The target is thioredoxin domain-containing protein 17 from Endopterygota.

Target sequence: MVSNVEIKGFQEFAKYTQNIDPNGPPVFFYFSGEKSADGNSWCPDCVEAEPIVKAYLTELKKSVIFAYVDVGNREYWKDKACPFRTDSRTRLMVIPTIVKWKGVQRLEGEQCTKRELLQMLFEEED

Starting minibinder sequence: NLKKKYKKAFYRIYRKAKKSKDLEKLMDKFYKALDKIPENKEKEAKYLYKKYKFKLLKFIVEQSQ

Co-folded model of the target and the binder:
């Protein structure tokens, strides 16, 4: 069963990570650019990947938390001082990126559109 | 010996992949990093191994695409 969480901005992300239950389901963060009122992110790669990732998750038989993280607008993201880029827990270089929390596993960019890589990320046991 | 254990485990997966310069660099990076970890730091060696194993498996999947 996939539990969906929506997080907006770095401050919410940081607070969320402080409260993650270490005995709970594994947490995966999907980092994507801010969506406009029409529901589309400014990030074309994120727009492409999101429906693929969500379709994969409907098939997942394992209990996970899927946390959608809105990283902000394009100008905020492109700034080299963006906290999503500089924070040691994320150190993002590209969006979309999927990170398994407290794991070493991540998918970046077009890797997020590859079903075999999604399976490898979401279904790998620690 | 921790280094031998993890190098052997990594190599068993590595040998299945179609070789390339990038893949050889990945193995070299793993072996060099692992060699720097003291024998009494098993948690660090395991963490390093899991990190590089995931990278290696991604290479293998991407080769078949």
């Amino acid at each position: 069963m996939v539990s969906n969480v929506e997080i907006k901005g770095f401050q919410e992300f940081a607070k969320y990570t402080q409260n993650i239950d270490p005995n709970g389901p594994p947490v995966f963060f999907y980092f994507s650019g801010e969506k406009s009122a029409d529901g589309n992110s400014w990030c074309p790669d994120c727009v492409e990947a999101e429906p693929i990732v969500k379709a994969y998750l409907t098939e997942l038989k394992k209990s996970v938390i899927f946390a959608y993280v809105d990283v902000g607008n394009r100008e905020y993201w492109k700034d080299k001082a963006c906290p999503f880029r500089t924070d040691s827990r994320t150190r993002l270089m590209v969006i979309p990126t999927i990170v398994k929390w407290k794991g070493v596993q991540r998918l970046e960019g077009e890797q997020c559109t590859k079903r075999e890589l999604l399976q490898m990320l979401f279904e790998e046991e620690d | 010996n921790l280094k031998k254990k993890y190098k052997k485990a990594f190599y068993r997966i590595y040998r299945k992949a179609k070789k390339s310069k990038d893949l050889e660099k990945l193995m070299d990076k793993f072996y060099k990093a692992l060699d720097k970890i003291p024998e009494n730091k098993e948690k660090e060696a395991k963490y390093l191994y899991k990190k590089y194993k995931f990278k290696l498996l991604k290479f293998i999947v991407e080769q078949s695409q």

All structures and binding effects here are model predictions, and experiments might show something different.

The first step, Phe54Leu/Lys58Phe, gave a binder predicted to engage the target less strongly than the starting design did. Both mutations lay in the binder's third helix. Neither design could be placed reliably on the target, so contacts could not explain the loss, and the starting design remained the running best.

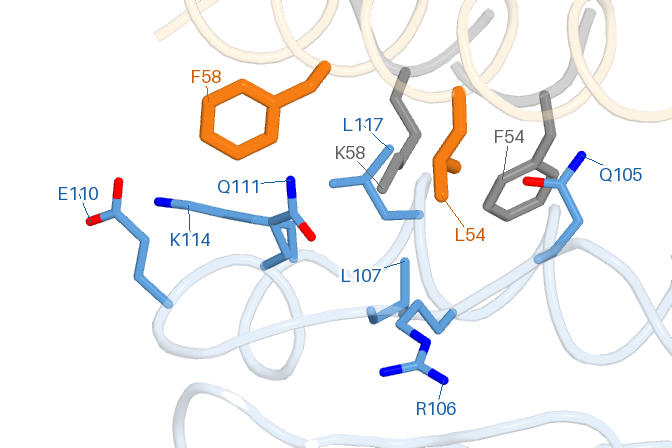
Phe54Leu/Lys58Phe is shown near target Arg106, Leu107, Gln111 and Leu117, with old side chains gray, new ones orange and target residues blue. The close-ups each come from a single predicted structure, whose polar contacts are dashed; the text counts only contacts that most of the models share.

The predicted outcome of Leu57Ser was no real change in binding. With either a hydrophobic or a small polar side chain at this third-helix position, the binder's placement stayed uncertain. Serine was not kept.

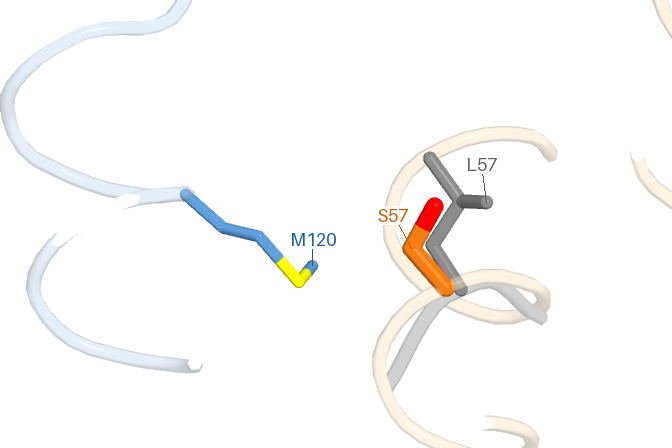
Leu57Ser is shown with target Met120.

Leu57Lys bound far better in the prediction and became the running best. The binder now had a defined pose, with Lys57 lying against target Met120 and forming a salt bridge to target Glu124. Lysine's hydrocarbon stem can cover a nonpolar neighbor while its charged tip reaches an acid. Neither leucine nor serine could do both, which plausibly explained the gain.

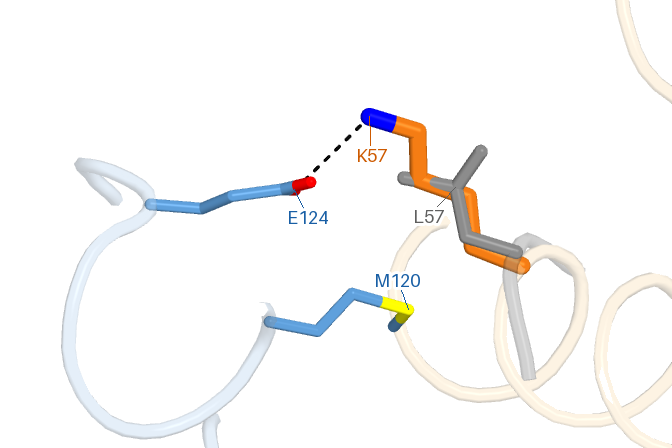
Leu57Lys is shown with target Met120 and Glu124.

With the new running best as the baseline, Lys51Thr left predicted affinity about level and was set aside. Both side chains rested against Val104 in a target loop, suggesting that this contact needed neither lysine's length nor its charge.

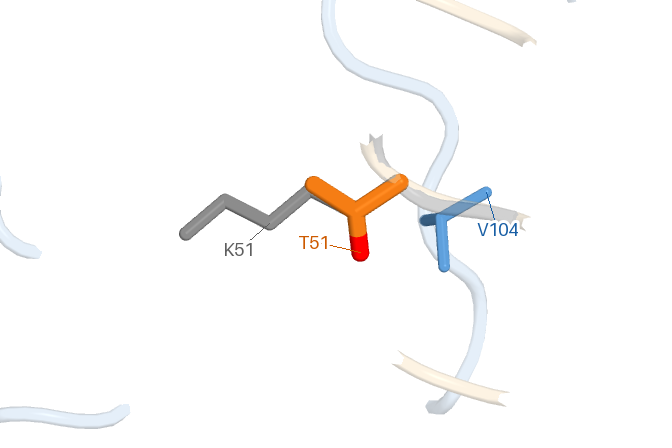
Lys51Thr is shown with target Val104.

The Tyr47Phe/Lys50Gly variant was predicted to engage the target far less strongly than the running best did. Both original residues had touched target Val104, with Lys50 also reaching target Asp126, and the variant had no dependable pose. Glycine removes a side chain and tends to destabilize helices, making it a suspect, but the loss of tyrosine's hydroxyl was not tested separately.

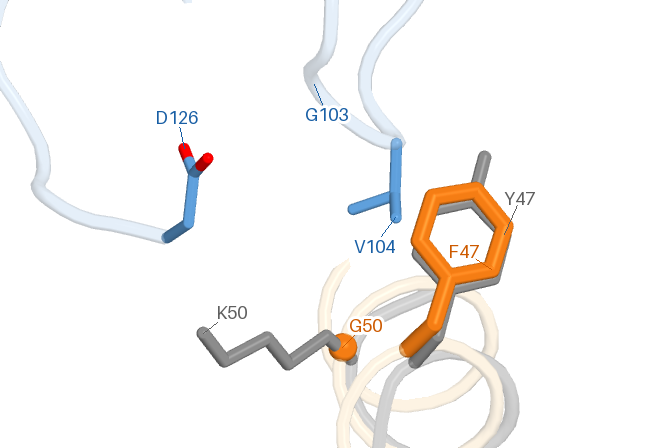
Tyr47Phe/Lys50Gly is shown with target Gly103, Val104 and Asp126.

The computed outcome of Lys51Asn/Val61Ala was a large loss of binding, along with any clear pose. Binder Lys51 had contacted target Val104, while binder Val61 had sat against Glu116 and Leu117 on a target helix. Alanine may have been too small to fill that space, although the asparagine could also have contributed.

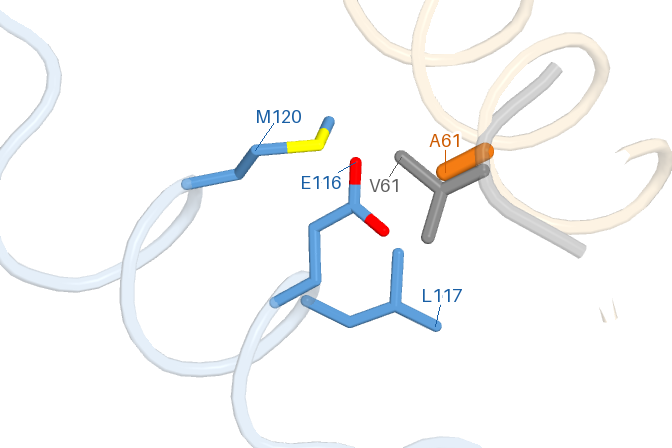
Val61Ala is shown with target Glu116, Leu117 and Met120.

Val61His, made on its own, bound far worse in the model. Valine's fit against target Glu116 and Leu117 gave way to an uncertain placement of the whole binder. A larger, polar ring apparently suited this spot poorly, so valine stayed.

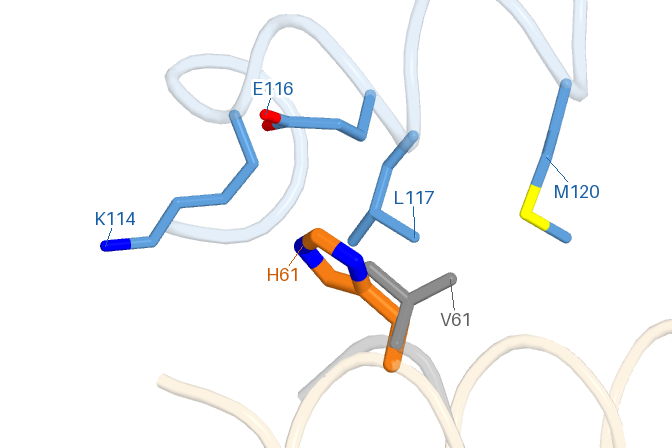
Val61His is shown with target Lys114, Glu116, Leu117 and Met120.

Against the running best, Asp22Leu/Phe54Trp raised predicted affinity, and both mutations were carried forward. Binder Trp54 covered the same target residues as phenylalanine had (Gln105, Arg106, Leu107, Met120 and Leu121) and added a hydrogen bond to the backbone of Arg106, in a target strand. Tryptophan offers a broad ring and an NH donor, a good match for nonpolar surface beside exposed backbone. Elsewhere, binder Lys58 gained contact with target Met120, and binder Lys50 lost target Asp126. Position 22, in the binder's second helix, made no lasting target contact, so tryptophan was the likelier cause, though it was not isolated.

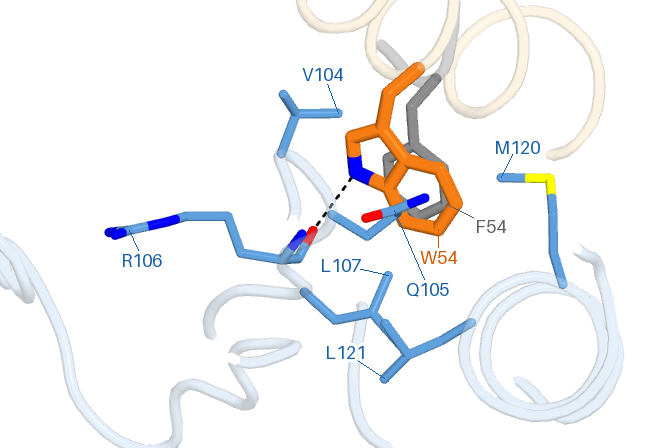
Phe54Trp is shown with target Gln105, Arg106, Leu107, Met120 and Leu121.

The Trp54Leu/Glu62Gly variant engaged the target far less strongly in the prediction, and its placement became unreliable. Leucine could supply neither tryptophan's broad surface nor its hydrogen bond, and glycine could not replace the hydrogen bond from binder Glu62 to target Gln111. Either loss might have mattered.

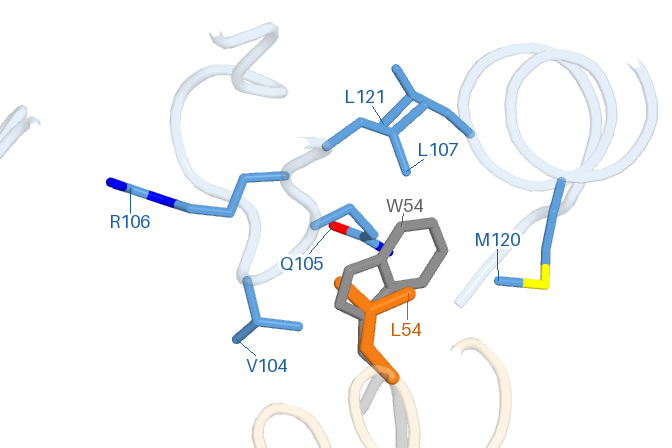
Trp54Leu is shown with the variant laid onto the earlier design's pose, near target Arg106, Leu107, Met120 and Leu121.

The predicted outcome of Glu62Asp was a loss of binding. The hydrogen bond to target Gln111 disappeared, and aspartate only grazed target Lys114 and Leu117. Since the charge was unchanged and the side chain was one carbon shorter, reach seemed to be what counted.

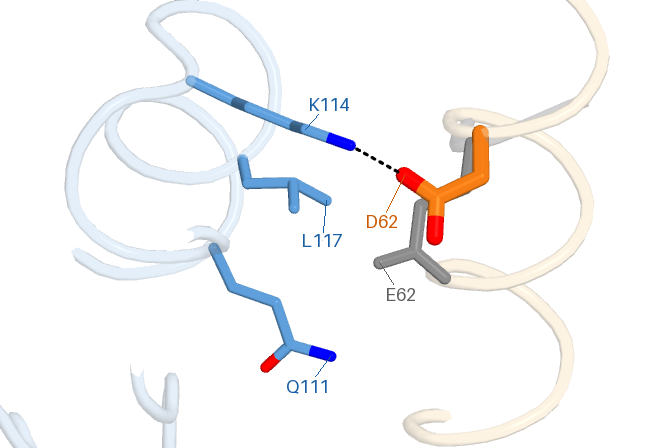
Glu62Asp is shown with target Gln111, Lys114 and Leu117.

Lys51Leu/Lys58His was expected to bind far worse, and no trustworthy pose emerged. Binder Lys51 had touched target Val104. Binder Lys58 had done more, hydrogen bonding to target Gln111 and the Arg106 backbone while lying along Gln111, Leu117 and Met120. A rigid ring may have fitted badly where a flexible chain had run, but the leucine's share was unknown.

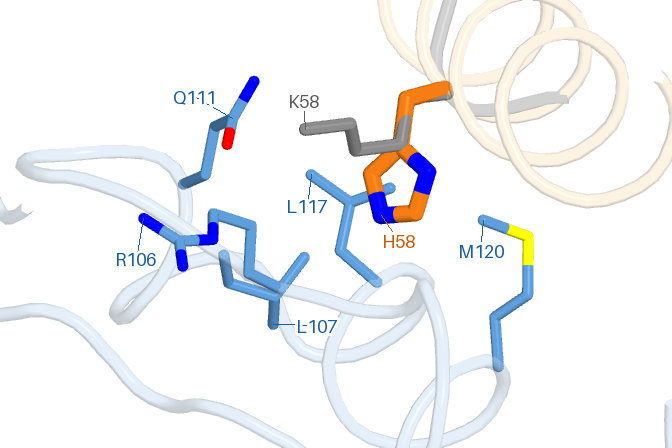
Lys58His is shown with the variant laid onto the earlier design's pose, near target Arg106, Gln111, Leu117 and Met120.

Relative to the running best, Asn1Ser kept predicted affinity near baseline and was not retained. Neither residue, in the loop at the binder's N-terminus, made consistent contact with the target.

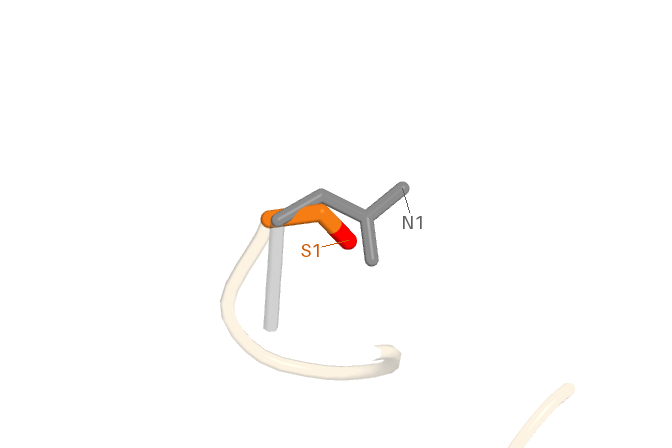
Asn1Ser is shown with no target residue close enough to draw.

The Lys51Thr/Lys58Val variant was predicted to engage the target more strongly, and it became the running best. Binder Thr51 kept the contact with target Val104, whereas binder Val58 gave up lysine's hydrogen bonds and touched only target Leu117. Lys51Thr alone had been neutral on an earlier design, which pointed toward valine. The contacts did not explain the gain, but a compact hydrophobic group may have sat against Leu117 without the cost of immobilizing and partly burying a lysine.

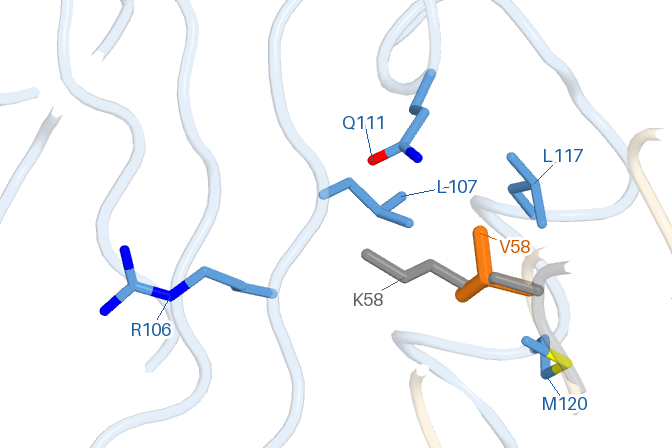
Lys58Val is shown with target Arg106, Leu107, Gln111, Leu117 and Met120.

The modelled outcome of Val61Leu/Glu62Asn was weaker binding. Binder Leu61 kept target Leu117 but traded Glu116 for Met120. Binder Asn62 lost the hydrogen bond to target Gln111 and merely brushed Glu110, Lys114 and Leu117, while binder Val58 picked up contact with Gln111. The result echoed the shortening in Glu62Asp, though the bulkier leucine may have played a part.

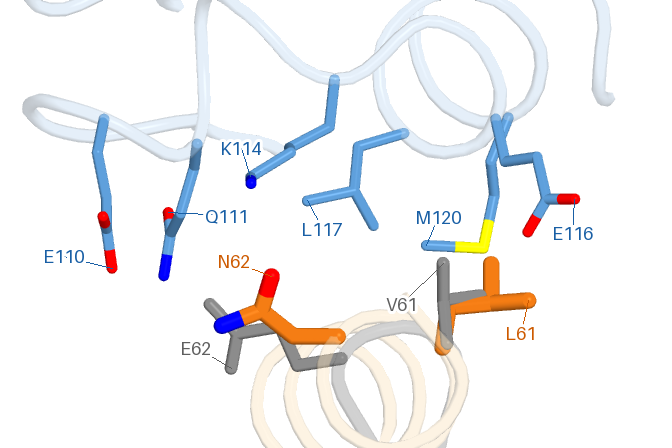
Val61Leu/Glu62Asn is shown with target Glu110, Gln111, Lys114, Glu116, Leu117 and Met120.

Ala9Glu/Gln63Leu bound about equally in the prediction and was left behind. These positions, in the binder's first and third helices, stayed out of regular contact with the target. Binder Glu62 settled against target Gln111, without evident benefit.

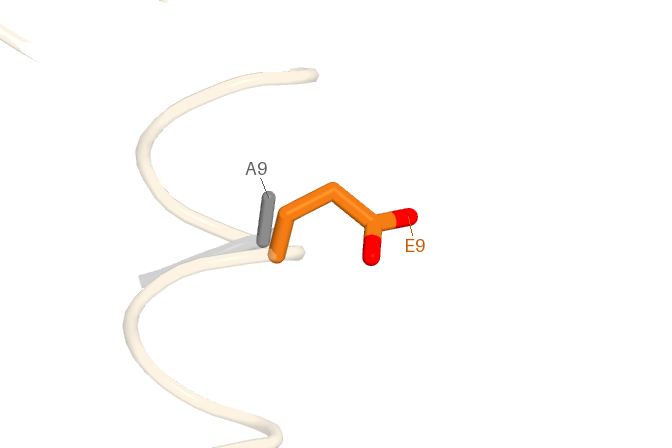
Ala9Glu is shown with no target residue near enough to include.

With the running best as the baseline, Asp28Gln left computed affinity essentially unchanged and was not adopted. It removed a charge from the binder's second helix, where neither side chain had a steady target partner.

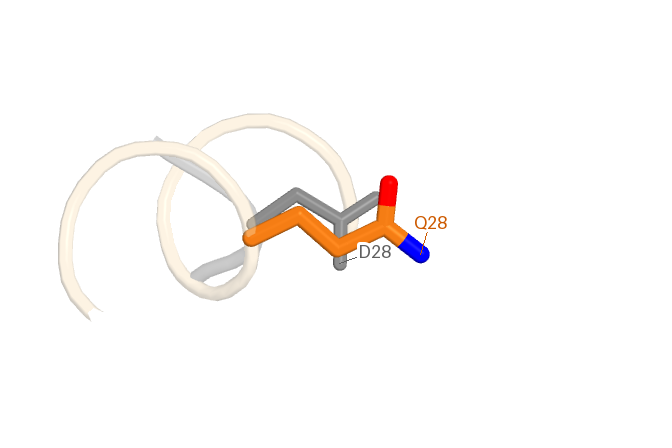
Asp28Gln is shown with no target residue in drawing range.

The Lys50Val/Trp54Ser variant was predicted to engage the target far less strongly, with no well-defined pose. Binder Lys50 had rested on target Val104, and binder Trp54 had spanned the target from the Arg106 backbone to Met120 and Leu121. Serine could cover little of that surface, a likely cause of the loss, although the valine was not tested alone.

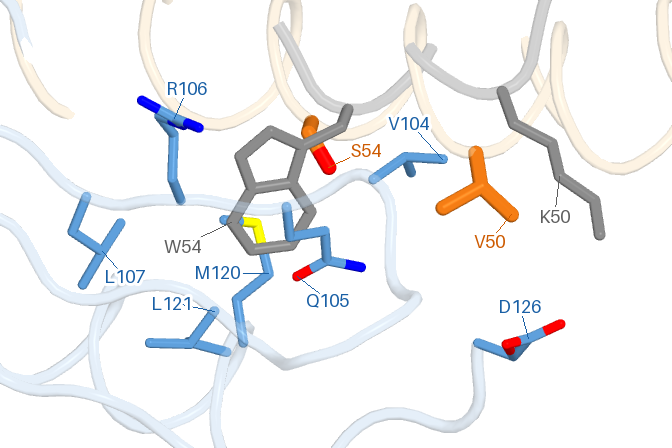
Lys50Val/Trp54Ser is shown with target Val104, Arg106, Leu107, Met120, Leu121 and Asp126.

The predicted outcome of Asp28Lys/Thr51Lys was no real change in binding, so neither mutation was kept. Binder position 28 remained off the interface, and the restored Lys51 touched target Val104 as threonine had. This supported the inference that Val58 had driven the earlier gain.

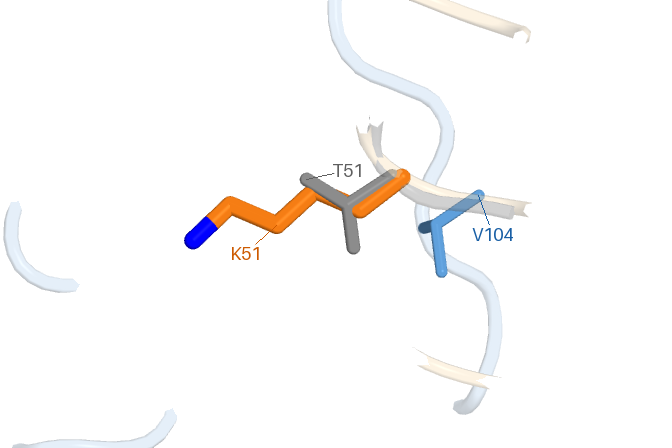
Thr51Lys is shown with target Val104.

Lys32Glu/Tyr47Arg was expected to bind about as well as the running best, which stayed in place. Position 32, in the binder's second helix, had no persistent target contact. Binder Arg47 preserved tyrosine's contact with target Val104 and added a hydrogen bond to the backbone of target Gly103. That bond brought no clear advantage, perhaps because water could satisfy the loop equally well.

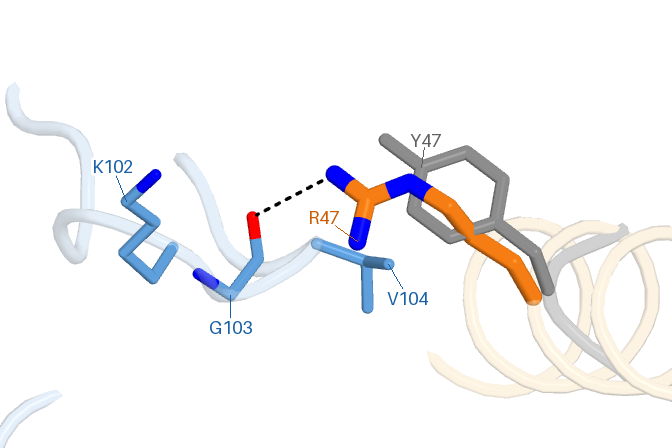
Tyr47Arg is shown with target Lys102, Gly103 and Val104.

The best design overall was therefore the one from the Lys51Thr/Lys58Val step, carrying Asp22Leu/Lys51Thr/Phe54Trp/Leu57Lys/Lys58Val relative to the start. It was predicted to bind far better than the starting design, through a confidently modelled interface.

Final sequence: NLKKKYKKAFYRIYRKAKKSKLLEKLMDKFYKALDKIPENKEKEAKYLYKTYKWKLKVFIVEQSQ

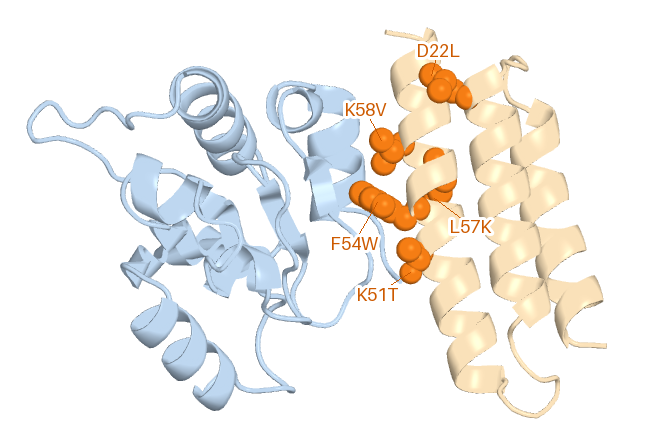
The final complex is shown with the target pale blue, the binder pale orange and the side chains that differ from the start as orange spheres.

For this target, the predictions favored an interface carried by the binder's third helix. At its center, they favored tryptophan at 54, covering target Leu107, Met120 and Leu121 and bonding to the Arg106 backbone, and lysine at 57, lying on target Met120 and pairing with Glu124. Compact valines at binder positions 58 and 61 suited target Leu117, and position 62 did best with a glutamate long enough to reach target Gln111. Around target Val104, the binder accepted tyrosine or arginine at 47 and lysine or threonine at 51, while Lys50 was replaced only in paired mutations that fared far worse.

The predictions argued against leucine or serine at 57, histidine at 61 and a shorter side chain at 62. Less directly, since these came in pairs, they disfavored smaller residues at 54, rings at 58, alanine or leucine at 61, asparagine or leucine at 51, and glycine in the binding helix. Mutations confined to positions off the interface made little predicted difference.